The target is the Activator of Hsp90 ATPase homologue 1/2-like C-terminal domain-containing protein from Pseudomonadota.

Target sequence: MDSTDIDERPKLYFKRVFNAAPDKVWQAWVDPEALKRWFGPNEPDPVLVAETDVRVGGRYRIVFRSNGEQHEVSGVYREVDAPRKLVFTWAWKSTPERESLVIVELVALSQGTELHFRQEQFFDIEARDAHEKGWTGAFEKIARYLDSL

Starting binder sequence: MSEERKKEIERLEKLLREAIAKRDVVRYYMEPFPKGPWGQLLISPPIEPLRIEYDRLQREVMALRSQIRRLRQ

Co-folded model of the target and the binder:
């Protein structure tokens, strides 16, 4: 029952190329100080807390402010294969029962990194579509962050 | 496919259409409430009953889709 229900849930996919080596892109995803610099879909949305325990079964938590409201996302690392693959769960504090799964895969290029991003098991199509918009902005920020290094 | 399975699929499809219609009405009344930049809901007393009902209906929709798919295999 549950596996069939999961297969029906919405998902999204991004492919991006960054002009940074895979180790640098990996650190952008796992280092709390990097997350404080780039995480979020908008430039004026400051990250207040970033905590990562990067191991299978470890937890992460990110708190940011947007339009006068605090938002918290957290989850559990399911796979950690540095610097090639990171898999973690994703749920907002306001709706902790709405858990989705993020899969980040990094492929080395001769100059840079190709990132394959999937997020699966969204609660509904509206969540998938809103996250697509949010990640579009966030990927622009991580690109600028990586270029600044 | 047996006649019993065809009848059951038709019954489930009716229930599915009804659940979707109810869910979409609840979603309509939730639309004016502010959300975070990833679409995440803000915790608010006025939206909470709507969220609970929406989540119940969405789970029902997904369960019905799964049941229908299994019967069609």
């Amino acid at each position: 029952m549950d596996s069939t229900d999961i297969d029906e849930r919405p998902k999204l996919y991004f492919k991006r190329v960054f002009n940074a080596a895979p180790d640098k892109v990996w650190q952008a995803w796992v280092d709390p100080e990097a997350l404080k610099r780039w995480f979020g879909p908008n430039e004026p949305d400051p990250v207040l807390v970033a905590e990562t325990d990067v191991r299978v079964g470890g937890r992460y938590r990110i708190v940011f402010r947007s339009n006068g409201e605090q938002h918290e996302v957290s989850g559990v690392y399911r796979e950690v294969d540095a610097p090639r693959k990171l898999v973690f769960t994703w749920a907002w504090k306001s709706t902790p029962e709405r858990e989705s799964l993020v899969i980040v895969e990094l492929v080395a290029l001769s100059q840079g990194t190709e990132l394959h991003f999937r997020q699966e098991q969204f609660f509904d199509i509206e969540a998938r579509d809103a996250h697509e918009k949010g990640w579009t902005g966030a990927f622009e920020k991580i690109a600028r962050y990586l270029d600044s290094l | 496919m047996s006649e019993e399975r065809k009848k059951e699929i038709e019954r489930l499809e009716k229930l599915l259409r009804e659940a979707i219609a109810k869910r979409d009405v609840v979603r309509y009344y939730m639309e004016p409430f502010p959300k975070g930049p990833w679409g995440q809901l803000l915790i608010s007393p006025p939206i909470e009953p709507l969220r609970i009902e929406y989540d119940r209906l969405q789970r029902e929709v997904m369960a019905l889709r799964s049941q229908i798919r299994r019967l069609r295999q």

All structures and effects reported here come from computed predictions of the interface, not from measurement.

The first variant, G36Q+R70Y, changes binder loop residue Gly36, which grazes target His71, and helix 2 residue Arg70, which grazes target Thr4. It ranks far lower than the starting design, which remains the incumbent. No reliable pose emerges. Such light contacts explain little, though the loop may need glycine's backbone freedom.

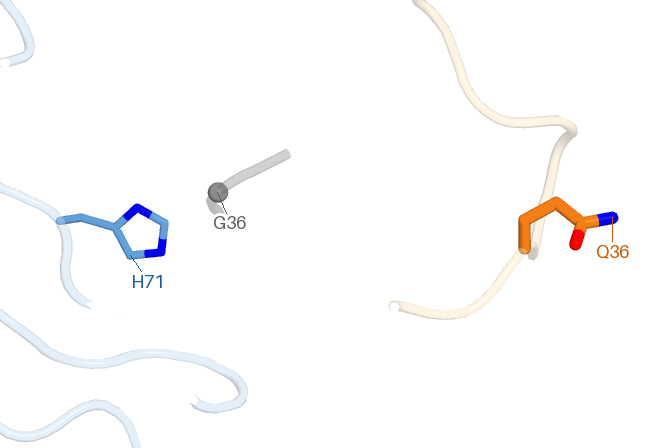
G36Q overlaid on the earlier pose near target His71, with the old side chain gray, the new one orange and target residues blue. Each close-up shows one of several predicted models, with close polar atoms joined by dashes; a bond that most other predictions lack is treated as absent in the text.

D55L+R69I removes two charges from helix 2. Asp55 forms a salt bridge with target Arg98, packs on Phe123 and lies near the like-charged Glu97, while Arg69 pairs with target Glu8 and hydrogen-bonds to the Thr4 backbone. Predicted affinity falls sharply. The placement becomes uncertain, plausibly because aliphatic side chains can make neither salt bridge.

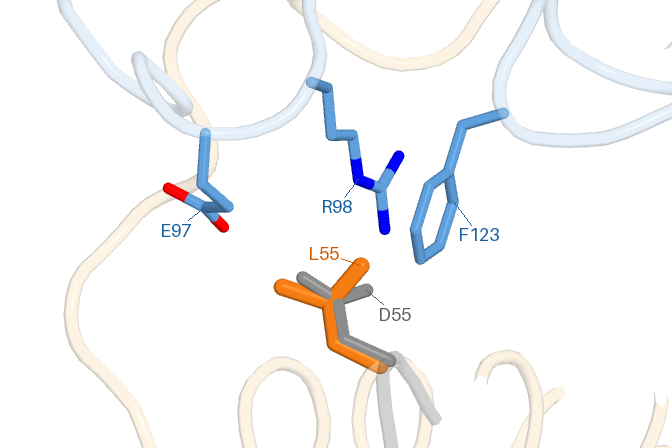
D55L overlaid on the earlier pose, with target Glu97, Arg98 and Phe123.

In W38F+R51S, loop residue Trp38 gives up its indole, which sits among target Phe39, Pro41, Phe64, Trp90, Trp92 and His131, and helix 2 residue Arg51 loses its salt bridge to target Glu97. The variant underperforms badly in silico. With no dependable pose, the smaller ring and the missing charge are both possible causes.

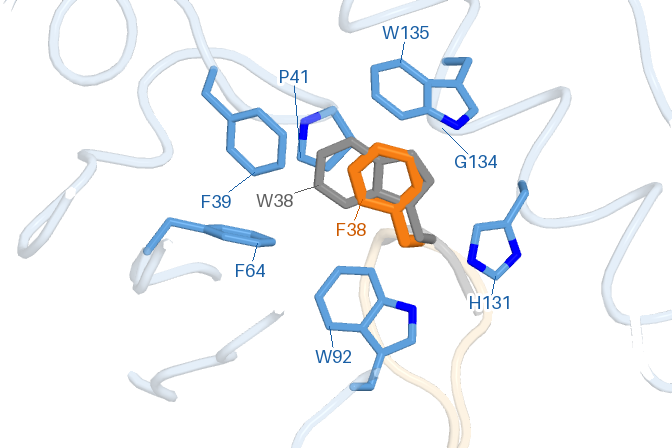
W38F among target Phe39, Pro41, Phe64, Trp92, His131 and Trp135.

L42P+S66K alters Leu42, a loop residue resting on target Glu69, and Ser66, which brushes target Thr4, Asp5 and Glu8 from helix 2. It is predicted to bind worse. The model settles on no clear arrangement; proline may constrain the loop unfavorably.

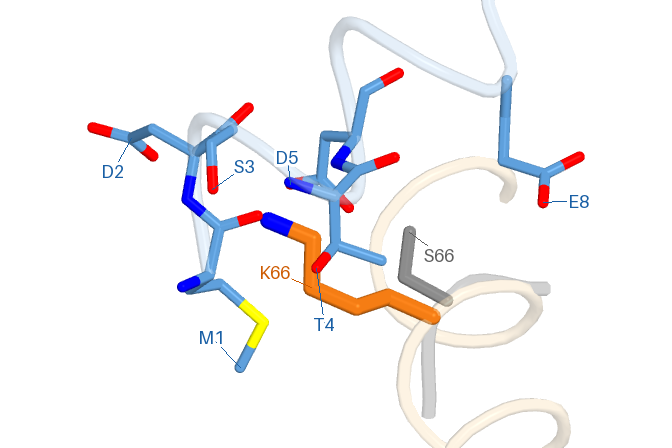
S66K overlaid on the earlier pose, near target Thr4, Asp5 and Glu8.

R59D+M62N shortens two helix 2 side chains, Arg59 against target Phe123 and Met62 against target Arg9. The pair ranks lower. Both replacements only skim the target, and binder Gln58 loses its hydrogen bond to the Phe123 backbone, suggesting that this patch needs longer side chains.

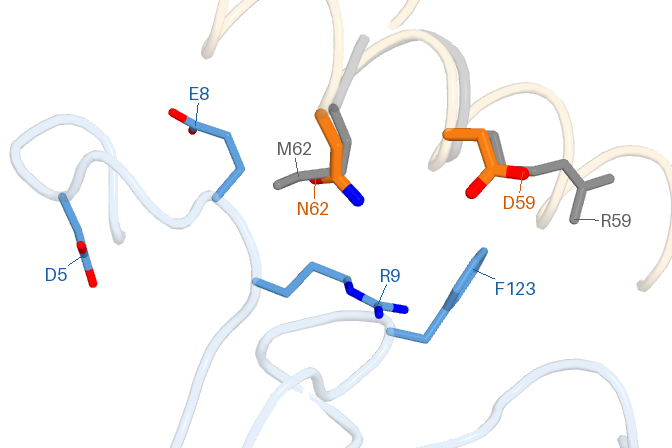
R59D+M62N near target Arg9 and Phe123.

W38T+D55Y changes both Trp38, in the target's aromatic pocket, and Asp55, the partner of target Arg98. The result is a steep fall in predicted affinity, with no trustworthy pose. Threonine probably leaves the pocket underfilled, and tyrosine lacks the negative charge.

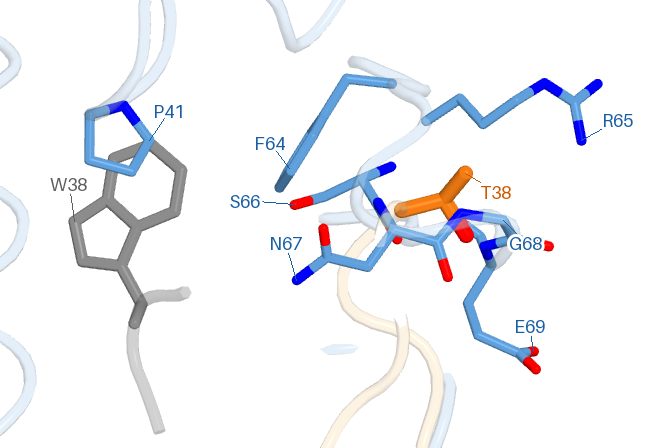
W38T overlaid on the earlier pose, near target Pro41, Phe64 and Ser66.

L41I+I43L exchanges isomers in the loop, where Leu41 packs on target Thr95 and makes a backbone hydrogen bond to Ser94, and Ile43 packs on target Ser94. The ranking is essentially unchanged, so the incumbent stays. These contacts persist, although binder Leu42 loses touch with target Glu69. Either branched shape seems acceptable.

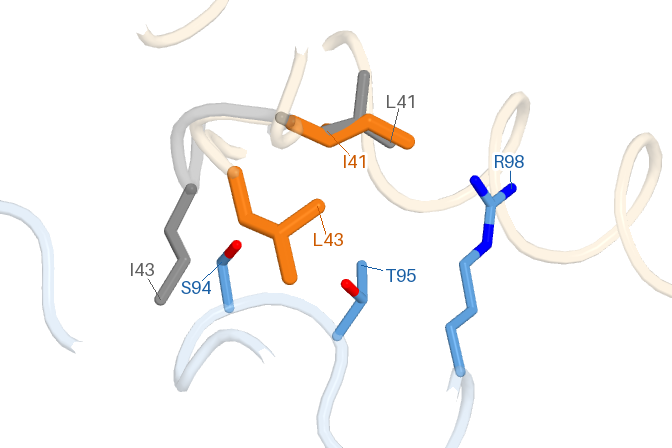
L41I+I43L beside target Ser94, Thr95 and Arg98.

R59F+M62Q revisits the binder's Arg59 and Met62, which lie on target Phe123 and Arg9 respectively. It performs on a par with the incumbent in silico and is not kept. Both packing contacts survive, Gln62 hydrogen-bonds to the Phe123 backbone, and binder Ile43 reaches target Thr95. Size appears to matter more here than charge.

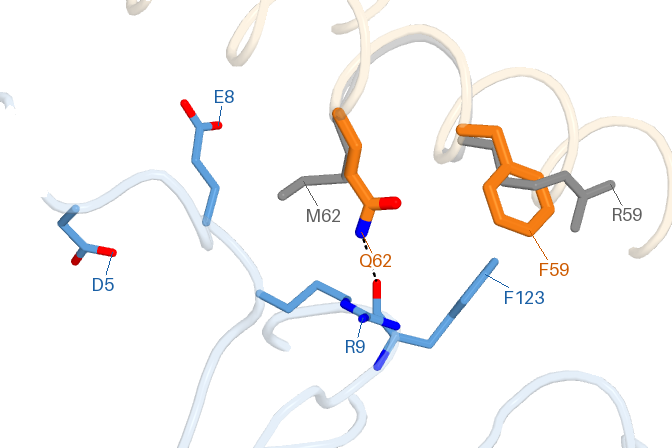
R59F+M62Q near target Arg9 and Phe123.

L42D+Y54R replaces Leu42, next to target Glu69, and Tyr54, a helix 2 residue that packs on target Phe123 and Asp124 and hydrogen-bonds to the latter. This variant is predicted to bind much worse, and its pose is unresolved. Aspartate may repel Glu69, while arginine may be a poor substitute for the ring.

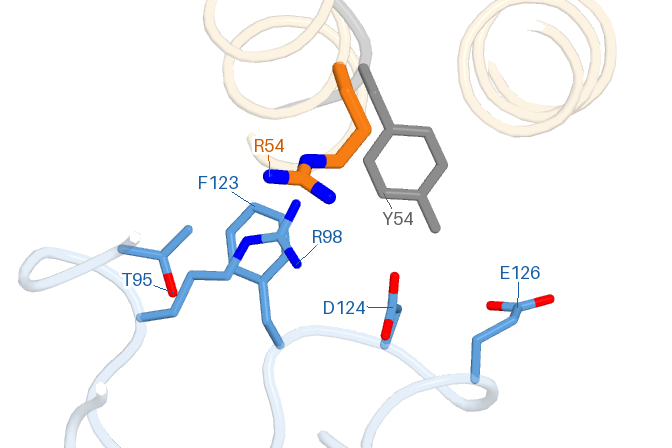
Y54R overlaid on the earlier pose, near target Arg98, Phe123 and Asp124.

D55E+Q58M lengthens Asp55, which sits by target Glu97 and Arg98, and removes the amide of Gln58, which hydrogen-bonds to the target's Phe123 backbone and packs on Phe123 and Asp124. It ranks far lower, without a convincing pose. Glutamate might bring its charge too close to Glu97, and methionine cannot replace the hydrogen bond.

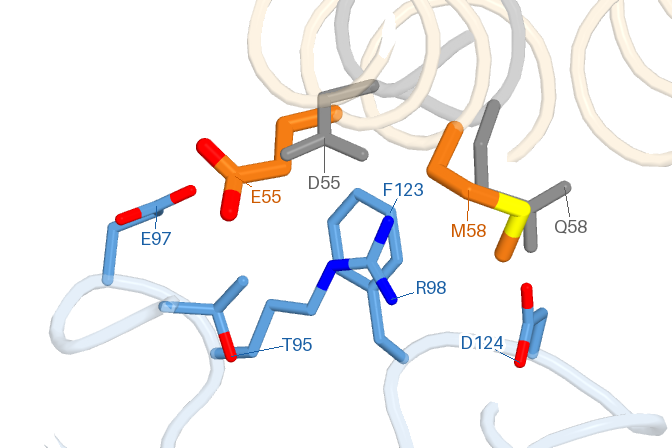
D55E+Q58M overlaid on the earlier pose, with target Glu97, Arg98, Phe123 and Asp124.

R27K+Q40R affects Arg27 of helix 1, salt-bridged to target Glu126, and loop residue Gln40, which hydrogen-bonds to target His71 and packs on it and Trp92. Predicted affinity drops a long way. No pose is well supported. Since lysine retains the charge, a poor fit of arginine between the two rings is a plausible but unisolated cause.

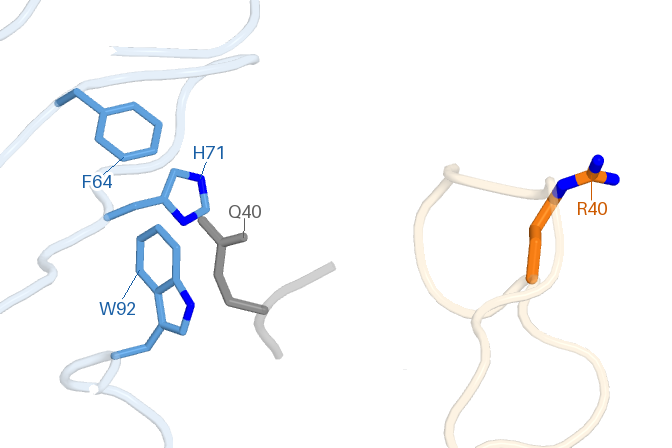
Q40R overlaid on the earlier pose, with target Phe64, His71 and Trp92.

Y28K+W38F pairs a change at Tyr28, a helix 1 residue with no lasting target contact, with one at the pocket residue Trp38. It outperforms the starting design in silico and becomes the incumbent. Lys28 also makes no stable contact. Phe38 keeps most of the pocket contacts and the backbone hydrogen bond to target His131, losing Gly40 and Trp90 but gaining Trp135. Neither mutation can be credited alone, but phenylalanine evidently can fit, which casts suspicion on R51S in the earlier pairing.

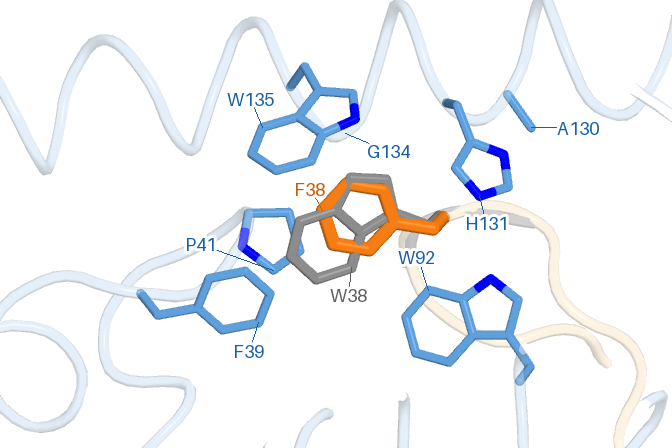
W38F with target Phe39, Pro41, Trp92, His131 and Trp135.

R51Q+M62F changes Arg51, the partner of target Glu97, and Met62, which now packs on both target Arg9 and Phe123. It ranks lower than the new incumbent. Gln51 offers Glu97 only a neutral hydrogen bond, and Phe62 lies on target Glu8 and Arg9 without Phe123. Either change could be responsible.

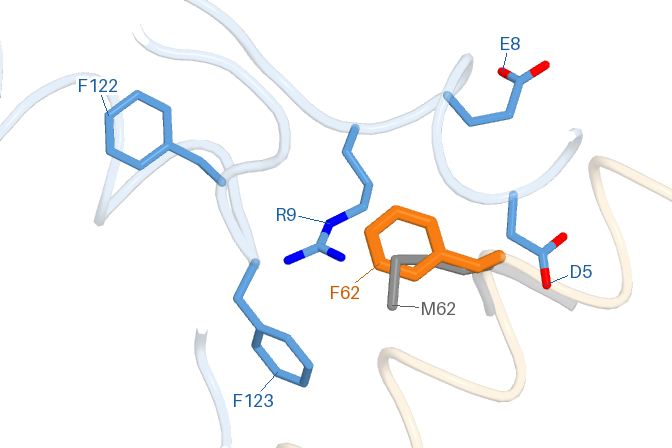
M62F near target Glu8, Arg9 and Phe123.

M62F+S66R makes the same replacement of Met62, along with one at Ser66, which lightly contacts target Thr4 and Asp5. Predicted affinity holds level, and the incumbent is retained. Phe62 packs on target Arg9 and Phe123, while Arg66 only grazes Asp5. A ring at position 62 therefore seems tolerable.

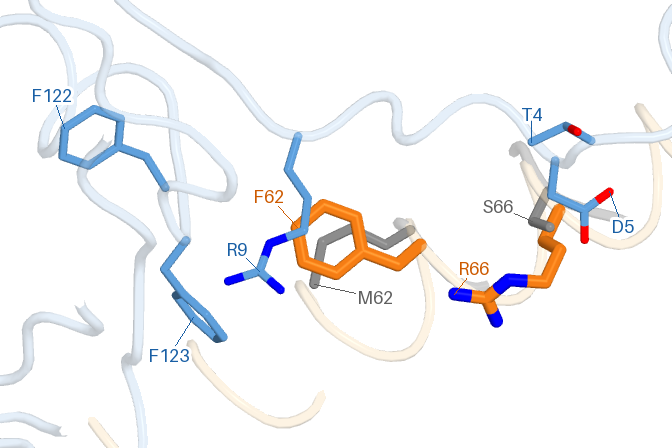
M62F+S66R near target Thr4, Asp5, Arg9 and Phe123.

R51Q+S66R combines the changes at Arg51, by target Glu97, and Ser66, at the edge of the target's N-terminus. It underperforms in silico, even though Arg66 forms a salt bridge with target Asp5 and binder Leu42 reaches target His71. Gln51 again makes only a hydrogen bond to Glu97. Of these three overlapping variants, just the two with R51Q lose ground, implicating the lost salt bridge.

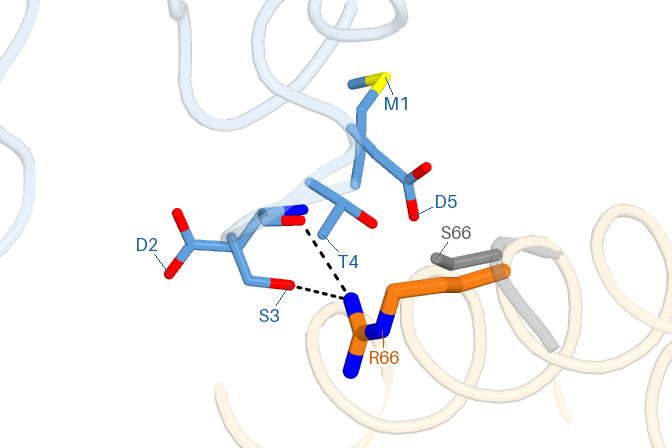
S66R beside target Ser3, Thr4 and Asp5.

E31A+L42I changes Glu31, which has no persistent target contact from helix 1, and Leu42, which packs on target Glu69. The variant is predicted to bind better and takes over as the incumbent. Ile42 touches target His71 as well as Glu69, so its branching may suit this strand surface. Ala31 makes no regular contact but could contribute through helix stability.

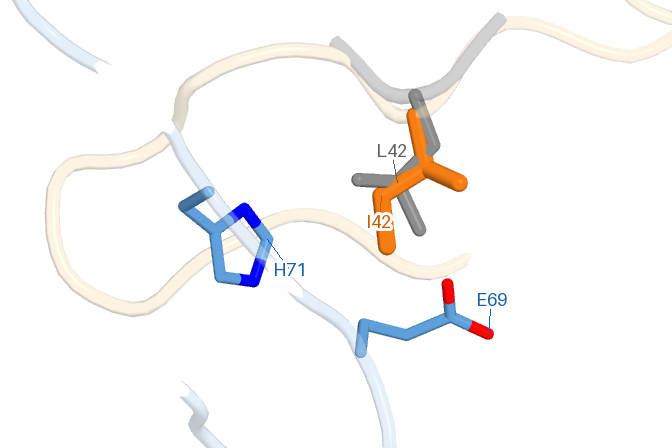
L42I with target Glu69 and His71.

L41P+R59F alters Leu41, which engages target Ser94 and Thr95, and Arg59, on target Phe123. It ranks far lower. Pro41 keeps the local contacts and Phe59 packs on target Glu97 and Phe123, but binder Ile42 loses target His71, Ile43 loses Ser94, and the Arg51 salt bridge to Glu97 disappears. Because R59F appeared in a neutral variant earlier, distortion of the loop by proline is the likelier cause.

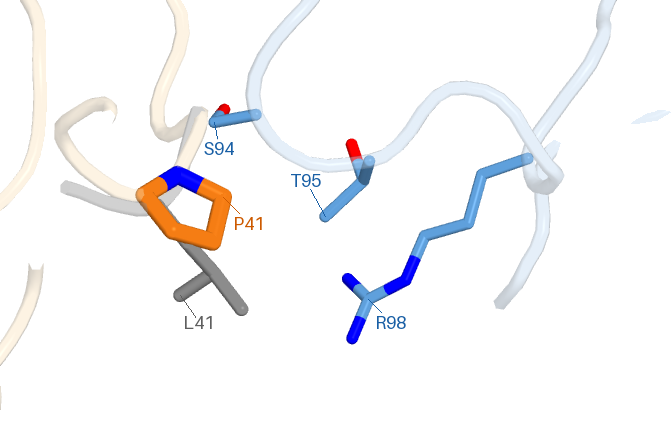
L41P near target Ser94, Thr95 and Arg98.

The best design carries Y28K+E31A+W38F+L42I and ranks far higher than the start, with a confidently predicted interface.

Final binder sequence: MSEERKKEIERLEKLLREAIAKRDVVRKYMAPFPKGPFGQLIISPPIEPLRIEYDRLQREVMALRSQIRRLRQ

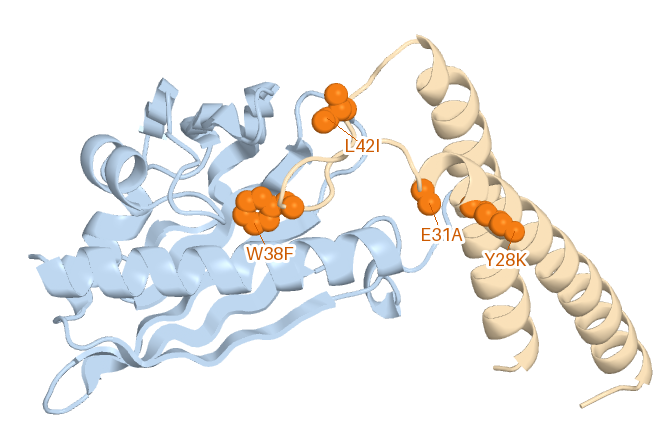
The final complex, with the target pale blue, the binder pale orange and side chains that differ from the start as orange spheres.

The predictions favor a binder loop that places an aromatic residue at position 38 in the target pocket formed by Phe39, Pro41, Phe64, Trp92 and His131. The best design uses phenylalanine there, flanked by Gly36, Pro37 and Gln40, the last hydrogen-bonding to target His71. Branched aliphatic residues suit positions 41 to 43, with Ile42 spanning target Glu69 and His71.

On binder helix 2, the best-supported need is the positive charge of Arg51 opposite target Glu97. The predictions also favor retaining Tyr54 and Gln58 against target Phe123 and Asp124, Asp55 against Arg98, and Arg69 against Asp5 and Glu8, as well as helix 1 residue Arg27 against Glu126, although each was changed only alongside another residue. Binder positions 59 and 62 accept varied side chains long enough to reach target Phe123 and Arg9. On the same paired evidence, the choices to avoid are a small residue at 38, arginine at 40, proline at 41 or 42, an acid at 42, short polar residues at 59 and 62, and a neutral residue at 51.